Engineer: What surface of the target does the binder cover?

Analyst: A mostly helical face of a Novel toxin 15 domain-containing protein from Gammaproteobacteria, with a few strand residues and a mix of nonpolar and charged side chains. All structures and binding effects here are computed, not measured.

Engineer: The target sequence is: MPETKVKPFDPYQNKNFQKLSEADKKVYLKEYNRQLQRQQDAINDMSAEEFKLARDKYMELKRNPTADKMQDSYRADFKKGISGSIEKKLTKQNKILPPDQKLSVKEIKAAANKRADEIADNLAALHEPDMVAGGWHDPMPSGMGQSNINSAIGGSWKGSRLSGMDKAADAAIASGQGSAKMNVKLEVARGPG

The starting design, a 63-residue, three-helix minibinder, is: MSKFTITIIIQQAKDLKNDEELGEKLEDLLDKALDLYEEKGAEDPEKVEKLFAEAEEFFEENR

Predicted starting complex, target first:
């Protein structure tokens, strides 16, 4: 299909971006671009027909009703993995502690879980692409990402961004090319001013 | 501040392909990131920048 250039995404007015240090702003933009490129790749793995069906479903039903449970399970598995990594670390450190400073197995597990919860508080289970943008039929999350960035991208799916992709899919279907892959280009806007 | 960057390192390290088996290098990266997540480590921007650069190199090699 011909390339569909979507209106560039603009993180620079986001309050969570603006309050970061200059070093953290650079990391934010890299993570924003990472999440956005994964959505681009996911859309471009869909045929025009598949994209249109998922878009129609979202317009009819909004959020897929199975998504919350799948996100909860994905998040729980992620936290379990992080907690397991912390538990291994604390267990190794505990072996070399003086007897009066050793932690019980229960104390190690509790500390690992608490730290895993703190880390995960800033993360979200991602749909790739977002349900509004073609992801309705795939409610299983495909990764974790910084939650403020996930919300910023999700809230950016409005008007011309969606209608441009819809129009491209409709044109492909009308010309007998409904089995062709989407070809969208999602970009982060160049900096403010 | 620096906890923002360290959290991204931790998230990407854990989401790397083959989650059930973390390589020794990936576990080492997670250990360093978890250590810096402590308040003192998160206040040292040079250590955070160095770890982020190391993490990015590792992620590019293993994607």
């Amino acid at each position: 299909m011909p390339e569909t250039k979507v209106k560039p995404f603009d993180p620079y007015q986001n309050k969570n971006f603006q309050k970061l240090s200059e070093a953290d702003k650079k990391v934010y933009l890299k993570e924003y671009n990472r999440q956005l490129q994964r959505q681009q790749d996911a859309i471009n793995d869909m045929s025009a027909e598949e994209f249109k069906l998922a878009r129609d479903k979202y317009m009819e039903l909004k959020r897929n009703p199975t998504a919350d449970k799948m996100q909860d399970s994905y998040r729980a598995d992620f936290k379990k993995g992080i907690s397991g990594s912390i538990e291994k670390k604390l267990t190794k450190q505990n072996k070399i502690l003086p007897p009066d400073q050793k932690l019980s197995v229960k104390e190690i597990k509790a500390a690992a879980n608490k730290r895993a919860d703190e880390i995960a508080d800033n993360l979200a289970a991602l749909h790739e692409p977002d349900m509004v943008a073609g992801g309705w039929h795939d409610p299983m999350p495909s990764g974790m990402g910084q939650s403020n960035i996930n919300s910023a991208i999700g809230g950016s799916w409005k008007g011309s961004r969606l209608s441009g992709m819809d129009k491209a899919a409709d044109a492909a279907i009308a010309s007998g090319q409904g089995s062709a892959k989407m070809n969208v280009k999602l970009e982060v806007a160049r900096g403010p001013g | 501040m620096s906890k923002f960057t360290i959290t991204i390192i931790i998230q990407q390290a854990k989401d790397l392909k083959n989650d059930e088996e973390l390589g020794e290098k990936l576990e080492d990266l997670l250990d360093k990131a978890l250590d810096l997540y402590e308040e003192k480590g998160a206040e040292d921007p040079e250590k955070v920048e160095k770890l982020f650069a190391e993490a990015e190199e590792f992620f590019e090699e293993n994607r």

Take the binder's Gln11 and Lys14, both to Arg. Gln11 touches target Leu123, Met144 and Gly145, and Lys14 lies against target Phe78, Gly81 and Ile82. Worth it?

Analyst: Not for binding; no change is expected. Arg14 keeps the same neighbors. Arg11 forms a salt bridge with target Glu31 but approaches positive Arg34 and loses a hydrogen bond to the Met144 backbone, so the effects may cancel. The starting design stays.

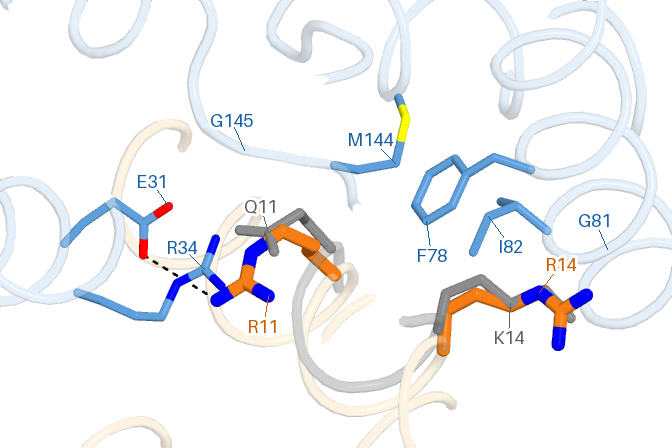
Gln11 and Lys14 to Arg near target Glu31, Arg34 and Phe78, with old side chains gray, new ones orange and target residues blue. Each close-up shows one of several predicted models, with close polar atoms joined by dashes; some don't hold up in repeat predictions, and the text doesn't count them.

Engineer: What is the effect of Thr5 to Leu, Ile10 to Leu and Glu27 to Asn? Thr5 hydrogen-bonds to target Asp24, Ile10 touches target Ile82 and Ile119, and Glu27 grazes target Lys88.

Analyst: Negative, and strongly so in the prediction. The candidate finds no reliable placement and is dropped. Leucine cannot make Thr5's hydrogen bond, though any of the three could be responsible.

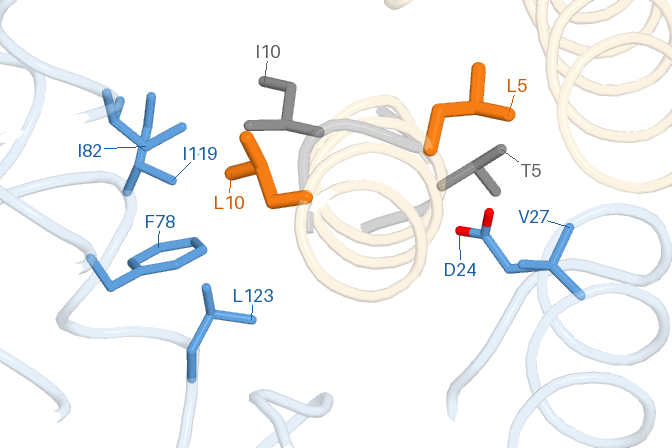
Ile10 to Leu and Thr5 to Leu, with target Asp24, Val27, Ile82 and Ile119.

Engineer: Is Lys14 to Gln alone, against target Phe78, Gly81 and Ile82, expected to enhance or reduce affinity?

Analyst: Expected to enhance it, making this the best design so far. Gln14 keeps those contacts, and binder Lys17 gains a hydrogen bond to target Ser85. Removing a positive charge may suit this lysine-rich target helix.

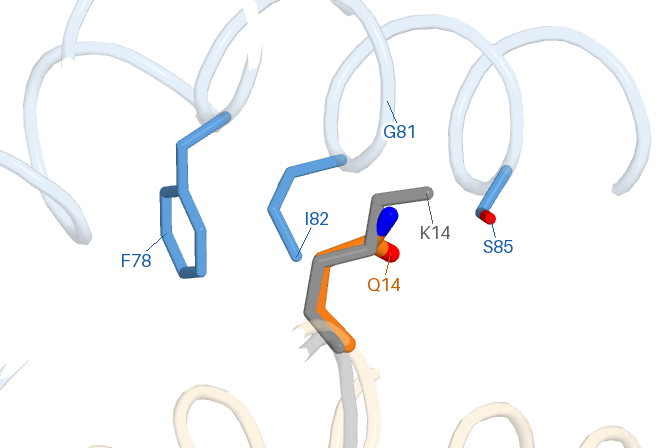
Lys14 to Gln, with target Phe78, Gly81, Ile82 and Ser85.

Engineer: Do Thr7 to Val and Phe52 to Tyr weaken or strengthen the association? Thr7 touches target Leu123; Phe52 touches target Val27 and Lys30.

Analyst: They are predicted to strengthen it, and both carry forward. Val7 still meets Leu123, while Tyr52 keeps only Val27. Replacing a hydroxyl with a methyl beside leucine plausibly helps, but neither substitution is isolated.

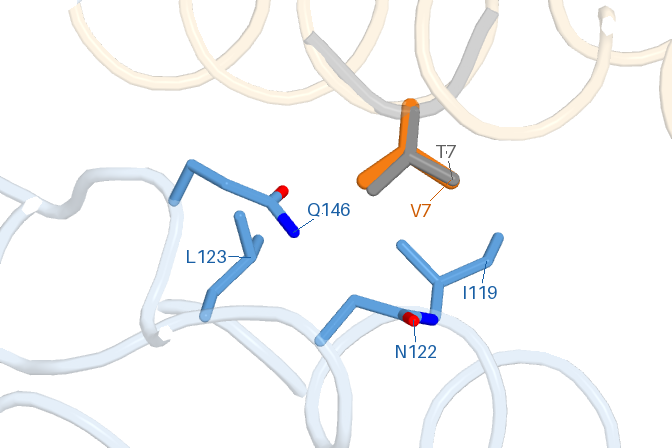
Thr7 to Val, with target Ile119, Asn122 and Leu123.

Engineer: Would Ile10 to Val, Lys17 to Tyr and Tyr37 to Ile outcompete that design? Ile10 and Tyr37 touch target Ile119, and Lys17 lightly contacts target Ser85.

Analyst: No, it is predicted to lose and is set aside. Val10 and Ile37 still reach Ile119, but Tyr17 has no lasting partner. The smaller side chains may cover Ile119 less well.

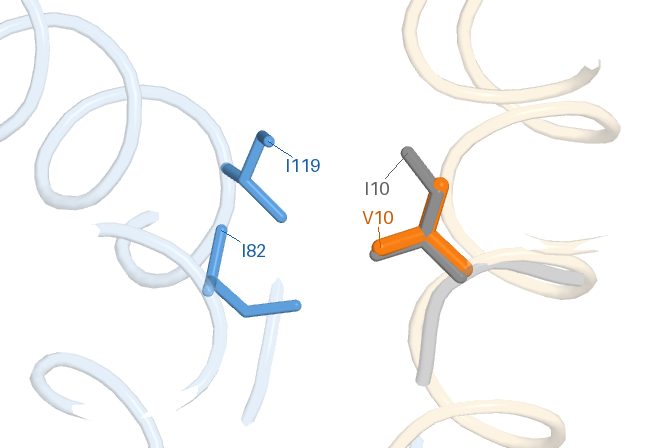
Ile10 to Val, with target Ile82 and Ile119.

Engineer: Assess Ser2 to Gly, Gln12 to Arg and Gln14 to Glu. Ser2 brushes target Asp24, Gln12 brushes target Glu31 and Arg34, and Gln14 rests on target Phe78, Gly81 and Ile82.

Analyst: Likely to gain affinity, so all three are kept. Gly2's backbone hydrogen-bonds to Asp24, and Arg12 lies against Arg34 despite their like charges. Glu14 keeps its neighbors and continues the move away from positive charge, which may contribute.

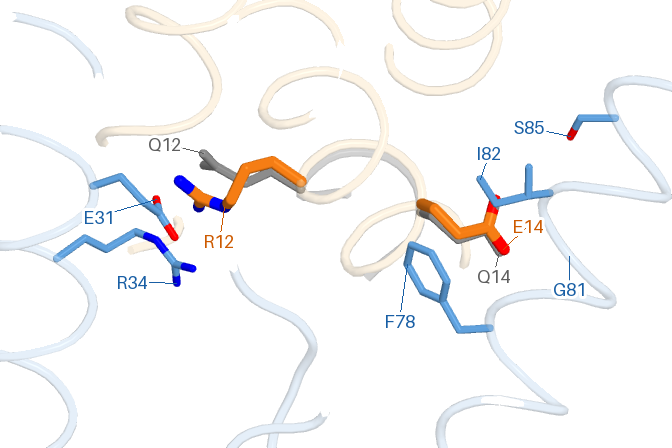
Gln14 to Glu and Gln12 to Arg, with target Arg34, Phe78 and Ile82.

Engineer: Are Phe4 to Leu, Thr5 to Ser and Leu29 to Gln worth it? Phe4 touches target Leu20, Asp24, Val27, Tyr28 and Gln146, Thr5 bonds to target Asp24, and Leu29 has no steady partner.

Analyst: Not for binding; no change is expected, so none is kept. Leu4 loses Leu20 and Asp24, Ser5 loses the hydrogen bond, and Gln29 remains unengaged. New contacts, including binder Ile10 with target Ile82, may compensate.

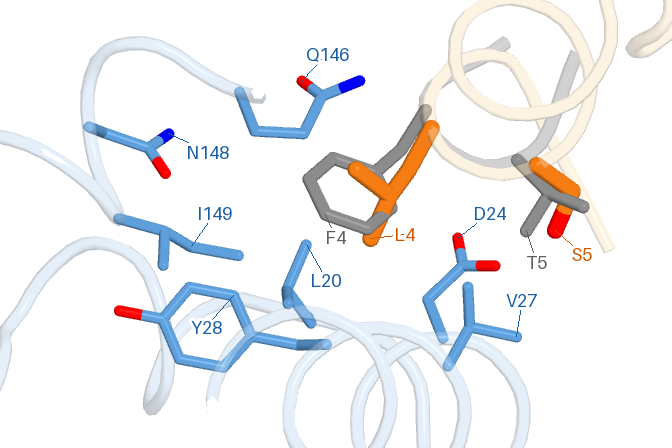
Phe4 to Leu and Thr5 to Ser, with target Leu20, Asp24, Val27 and Tyr28.

Engineer: What about Ala42 to Asn, in a binder loop without steady target contact?

Analyst: Neutral, by prediction. Asn42 engages nothing either, which probably explains it. Ala42 stays.

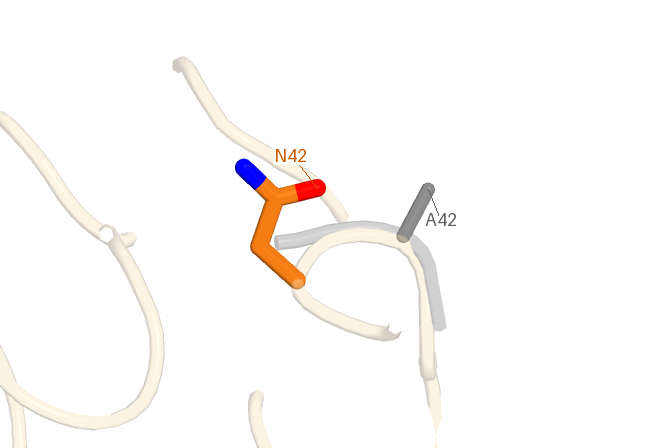
Ala42 to Asn, with the old binder laid onto the new pose and no target residue close enough to draw.

Engineer: Are Phe4 to Ile and Tyr52 to Leu enhancing or reducing? Both rings touch target Val27, and Phe4 also reaches target Tyr28 and its neighbors.

Analyst: Expected to be reducing, so the rings stay. Leu52 keeps Val27, but Ile4 loses both Val27 and Tyr28. The tolerated Leu4 retained those two, so side-chain shape may matter more than aromaticity, although Leu52 could share the blame.

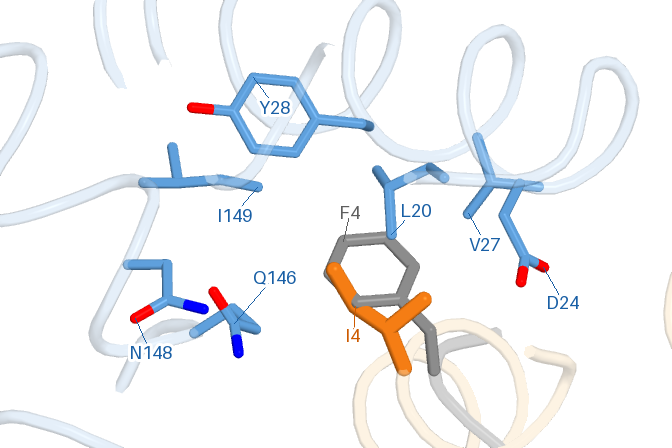
Phe4 to Ile, with target Leu20, Val27, Tyr28 and Gln146.

Engineer: Do Gln11 to Met, Leu34 to Phe and Tyr37 to Phe weaken or strengthen binding? Gln11 sits by target Phe78, Leu123, Gly145 and Met144, bonding to the latter's backbone. Leu34 touches target Ile86 and Lys89, and Tyr37 touches target Ile119.

Analyst: The model says they strengthen it, giving a new best design so far. Met11 gives up the bond and Phe78 but keeps the rest. Phe34 adds target Ile82, Ser85 and Ile119, and Phe37 adds target Glu118. Binder Glu14 also gains hydrogen bonds to target Ser85 and the Ile82 backbone. Fuller nonpolar burial is a plausible reason, with the credit shared.

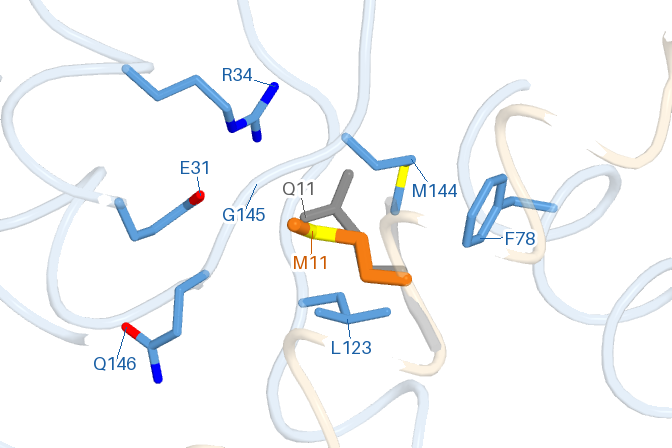
Gln11 to Met, with target Phe78, Leu123, Met144 and Gly145.

Engineer: Would Ile8 to Glu with Met11 to Asn outcompete it? Ile8 touches target Val27, Glu31 and Gln146; Met11 touches target Leu123, Met144 and Gly145.

Analyst: No, it is predicted to lose and is discarded. The binder shifts, Glu8 pairs with target Arg34, and Asn11 bonds to the Met144 backbone but leaves Leu123. These polar links apparently do not repay the lost packing.

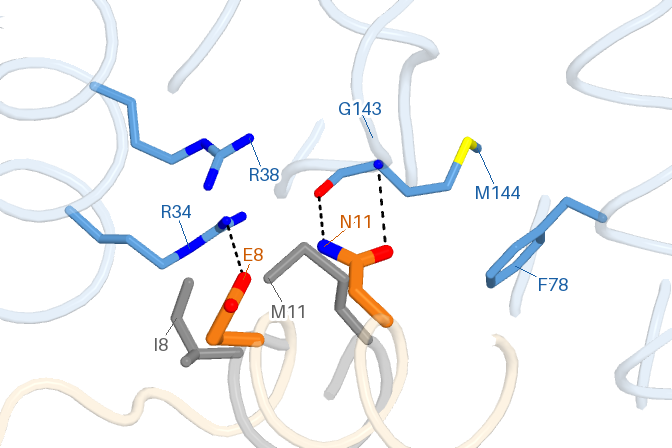
Met11 to Asn and Ile8 to Glu near target Arg34 and Met144, with the old binder laid onto the new pose.

Engineer: Assess Val7 to Lys with Glu38 to Tyr. Val7 contacts target Asn122 and Leu123, and Glu38 forms a salt bridge with target Arg115.

Analyst: Likely to lose a great deal of affinity, so neither is kept. No dependable binding arrangement emerges. A long, charged lysine may fit poorly against Leu123, but Tyr38 could also be at fault.

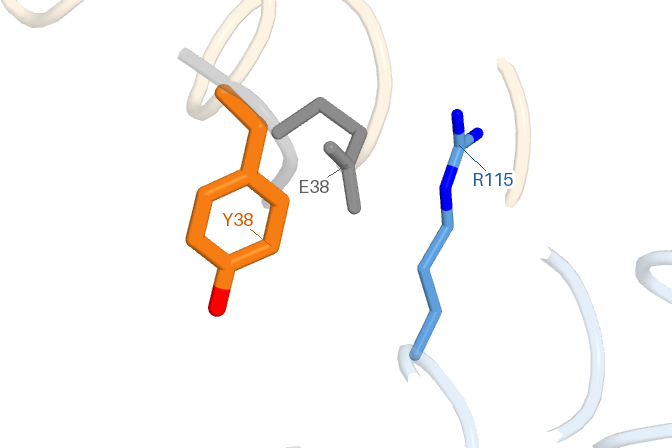
Glu38 to Tyr near target Arg115, with the variant laid onto the earlier design's pose.

Engineer: Is Glu38 to Ala alone worth it? Besides pairing with target Arg115, Glu38 sits near target Glu118.

Analyst: Not for binding; no change is expected, and Glu38 stays. Ala38 loses the salt bridge along with the like-charge repulsion, which may balance out. Losing that bridge therefore seems insufficient to explain the previous candidate.

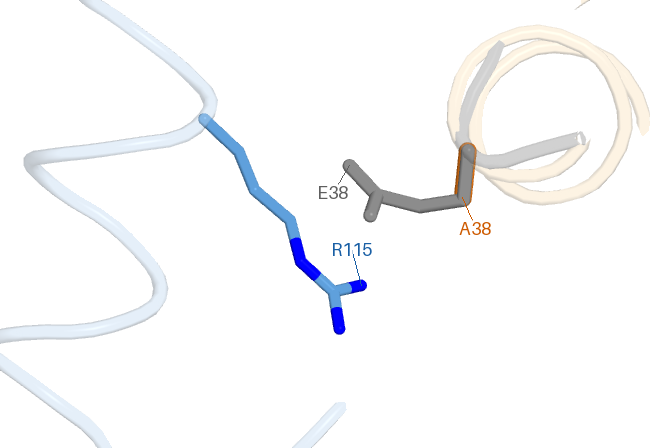
Glu38 to Ala, with target Arg115.

Engineer: What about Thr5 to Leu, Phe34 to Asp and Glu38 to Met? Thr5 bonds to target Asp24, Phe34 nestles among target Ile82, Ile86 and Ile119, and Glu38 pairs with target Arg115.

Analyst: Negative, by a wide predicted margin. The model cannot place the candidate with confidence, and it is dropped. Aspartate among isoleucines is probably costly. Leu5 is also suspect, having appeared in an earlier candidate that could not be placed.

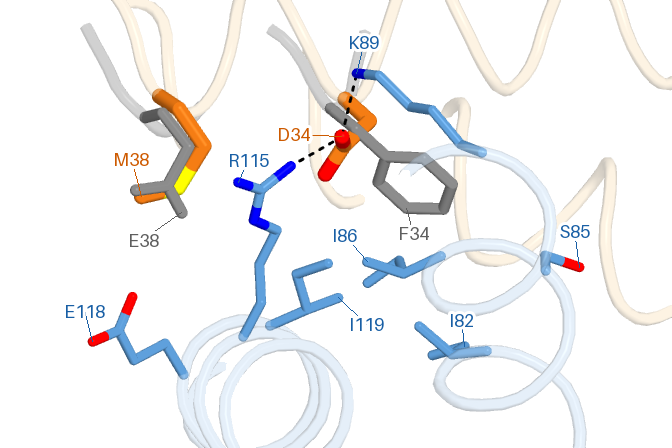
Phe34 to Asp and Glu38 to Met, with target Ile82, Ile86, Arg115 and Ile119.

Engineer: Are Lys3 to Ala, Glu14 to Asp and Phe37 to Asp enhancing or reducing? Lys3 skims target Asn122, Glu14 bonds to target Ile82 and Ser85, and Phe37 covers target Glu118 and Ile119.

Analyst: Expected to be strongly reducing, so none carries forward. Ala3 loses contact, the shorter Asp14 loses both hydrogen bonds, and Asp37 leaves Ile119 for a salt bridge with target Arg115. Lost reach and nonpolar cover probably outweigh that bridge.

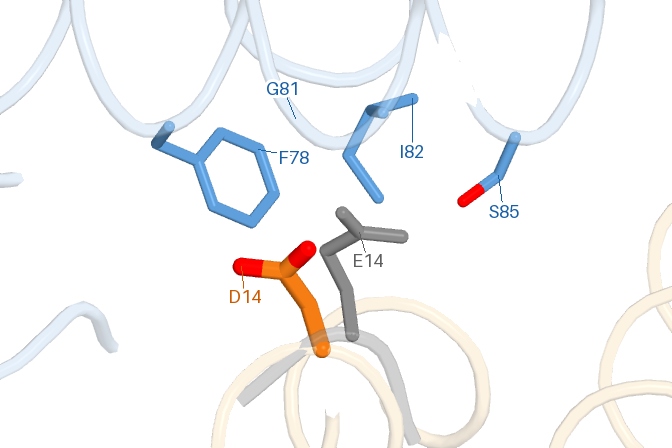
Glu14 to Asp, with target Phe78, Gly81, Ile82 and Ser85.

Engineer: Does Asp35 to Ala weaken or strengthen the association? Asp35 forms a salt bridge with target Lys89.

Analyst: Neither, in the prediction, so Asp35 stays. Ala35 only grazes Lys89, suggesting that this bridge adds little.

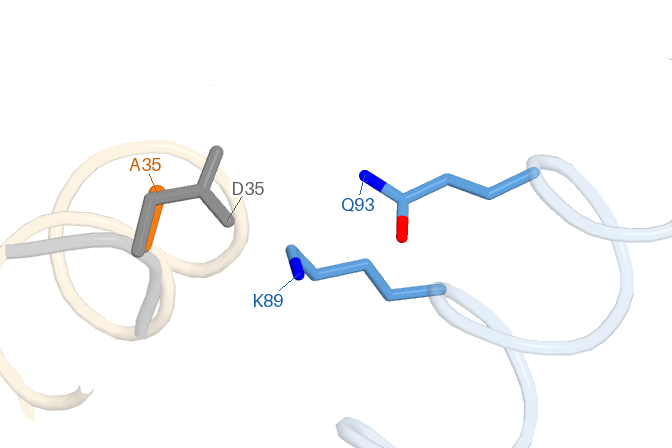
Asp35 to Ala, with target Lys89 and Gln93.

Engineer: Which design is best overall?

Analyst: The one carrying Gly2, Val7, Met11, Arg12, Glu14, Phe34, Phe37 and Tyr52. It is predicted to bind far better than the start, with a confidently modelled interface. Its sequence is: MGKFTIVIIIMRAEDLKNDEELGEKLEDLLDKAFDLFEEKGAEDPEKVEKLYAEAEEFFEENR

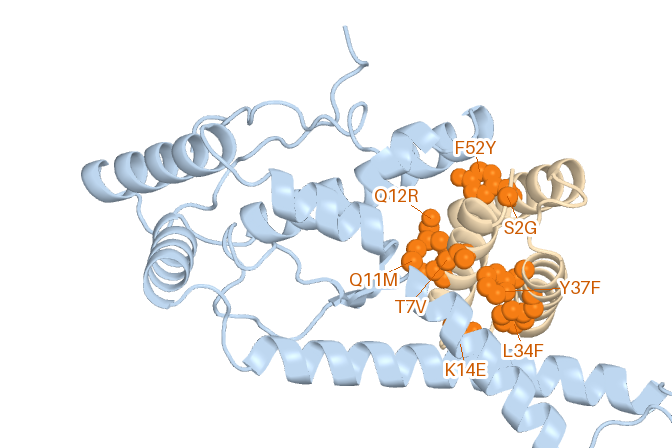
The final complex, with the target pale blue, the binder pale orange and side chains that differ from the start as orange spheres.

Engineer: What does this target want from a binder?

Analyst: The predictions favor broad nonpolar packing. On the binder's first helix, that means Phe4 or perhaps leucine against target Val27 and Tyr28, Ile8 beside target Val27, and Val7 and Met11 against target Leu123. Binder Ile10, Phe34 and Phe37 cover target Ile119, with Phe34 also reaching Ile82 and Ile86. Binder position 14 favors glutamine over lysine, and in the final design glutamate, long enough to reach target Ser85.

The predictions disfavor charges at binder positions 7, 8, 34 and 37, isoleucine at 4 and leucine at 5, though all of that evidence comes from combined substitutions. The salt bridges from binder Asp35 and Glu38 each appear dispensable, and trading packing for new ones is not favored.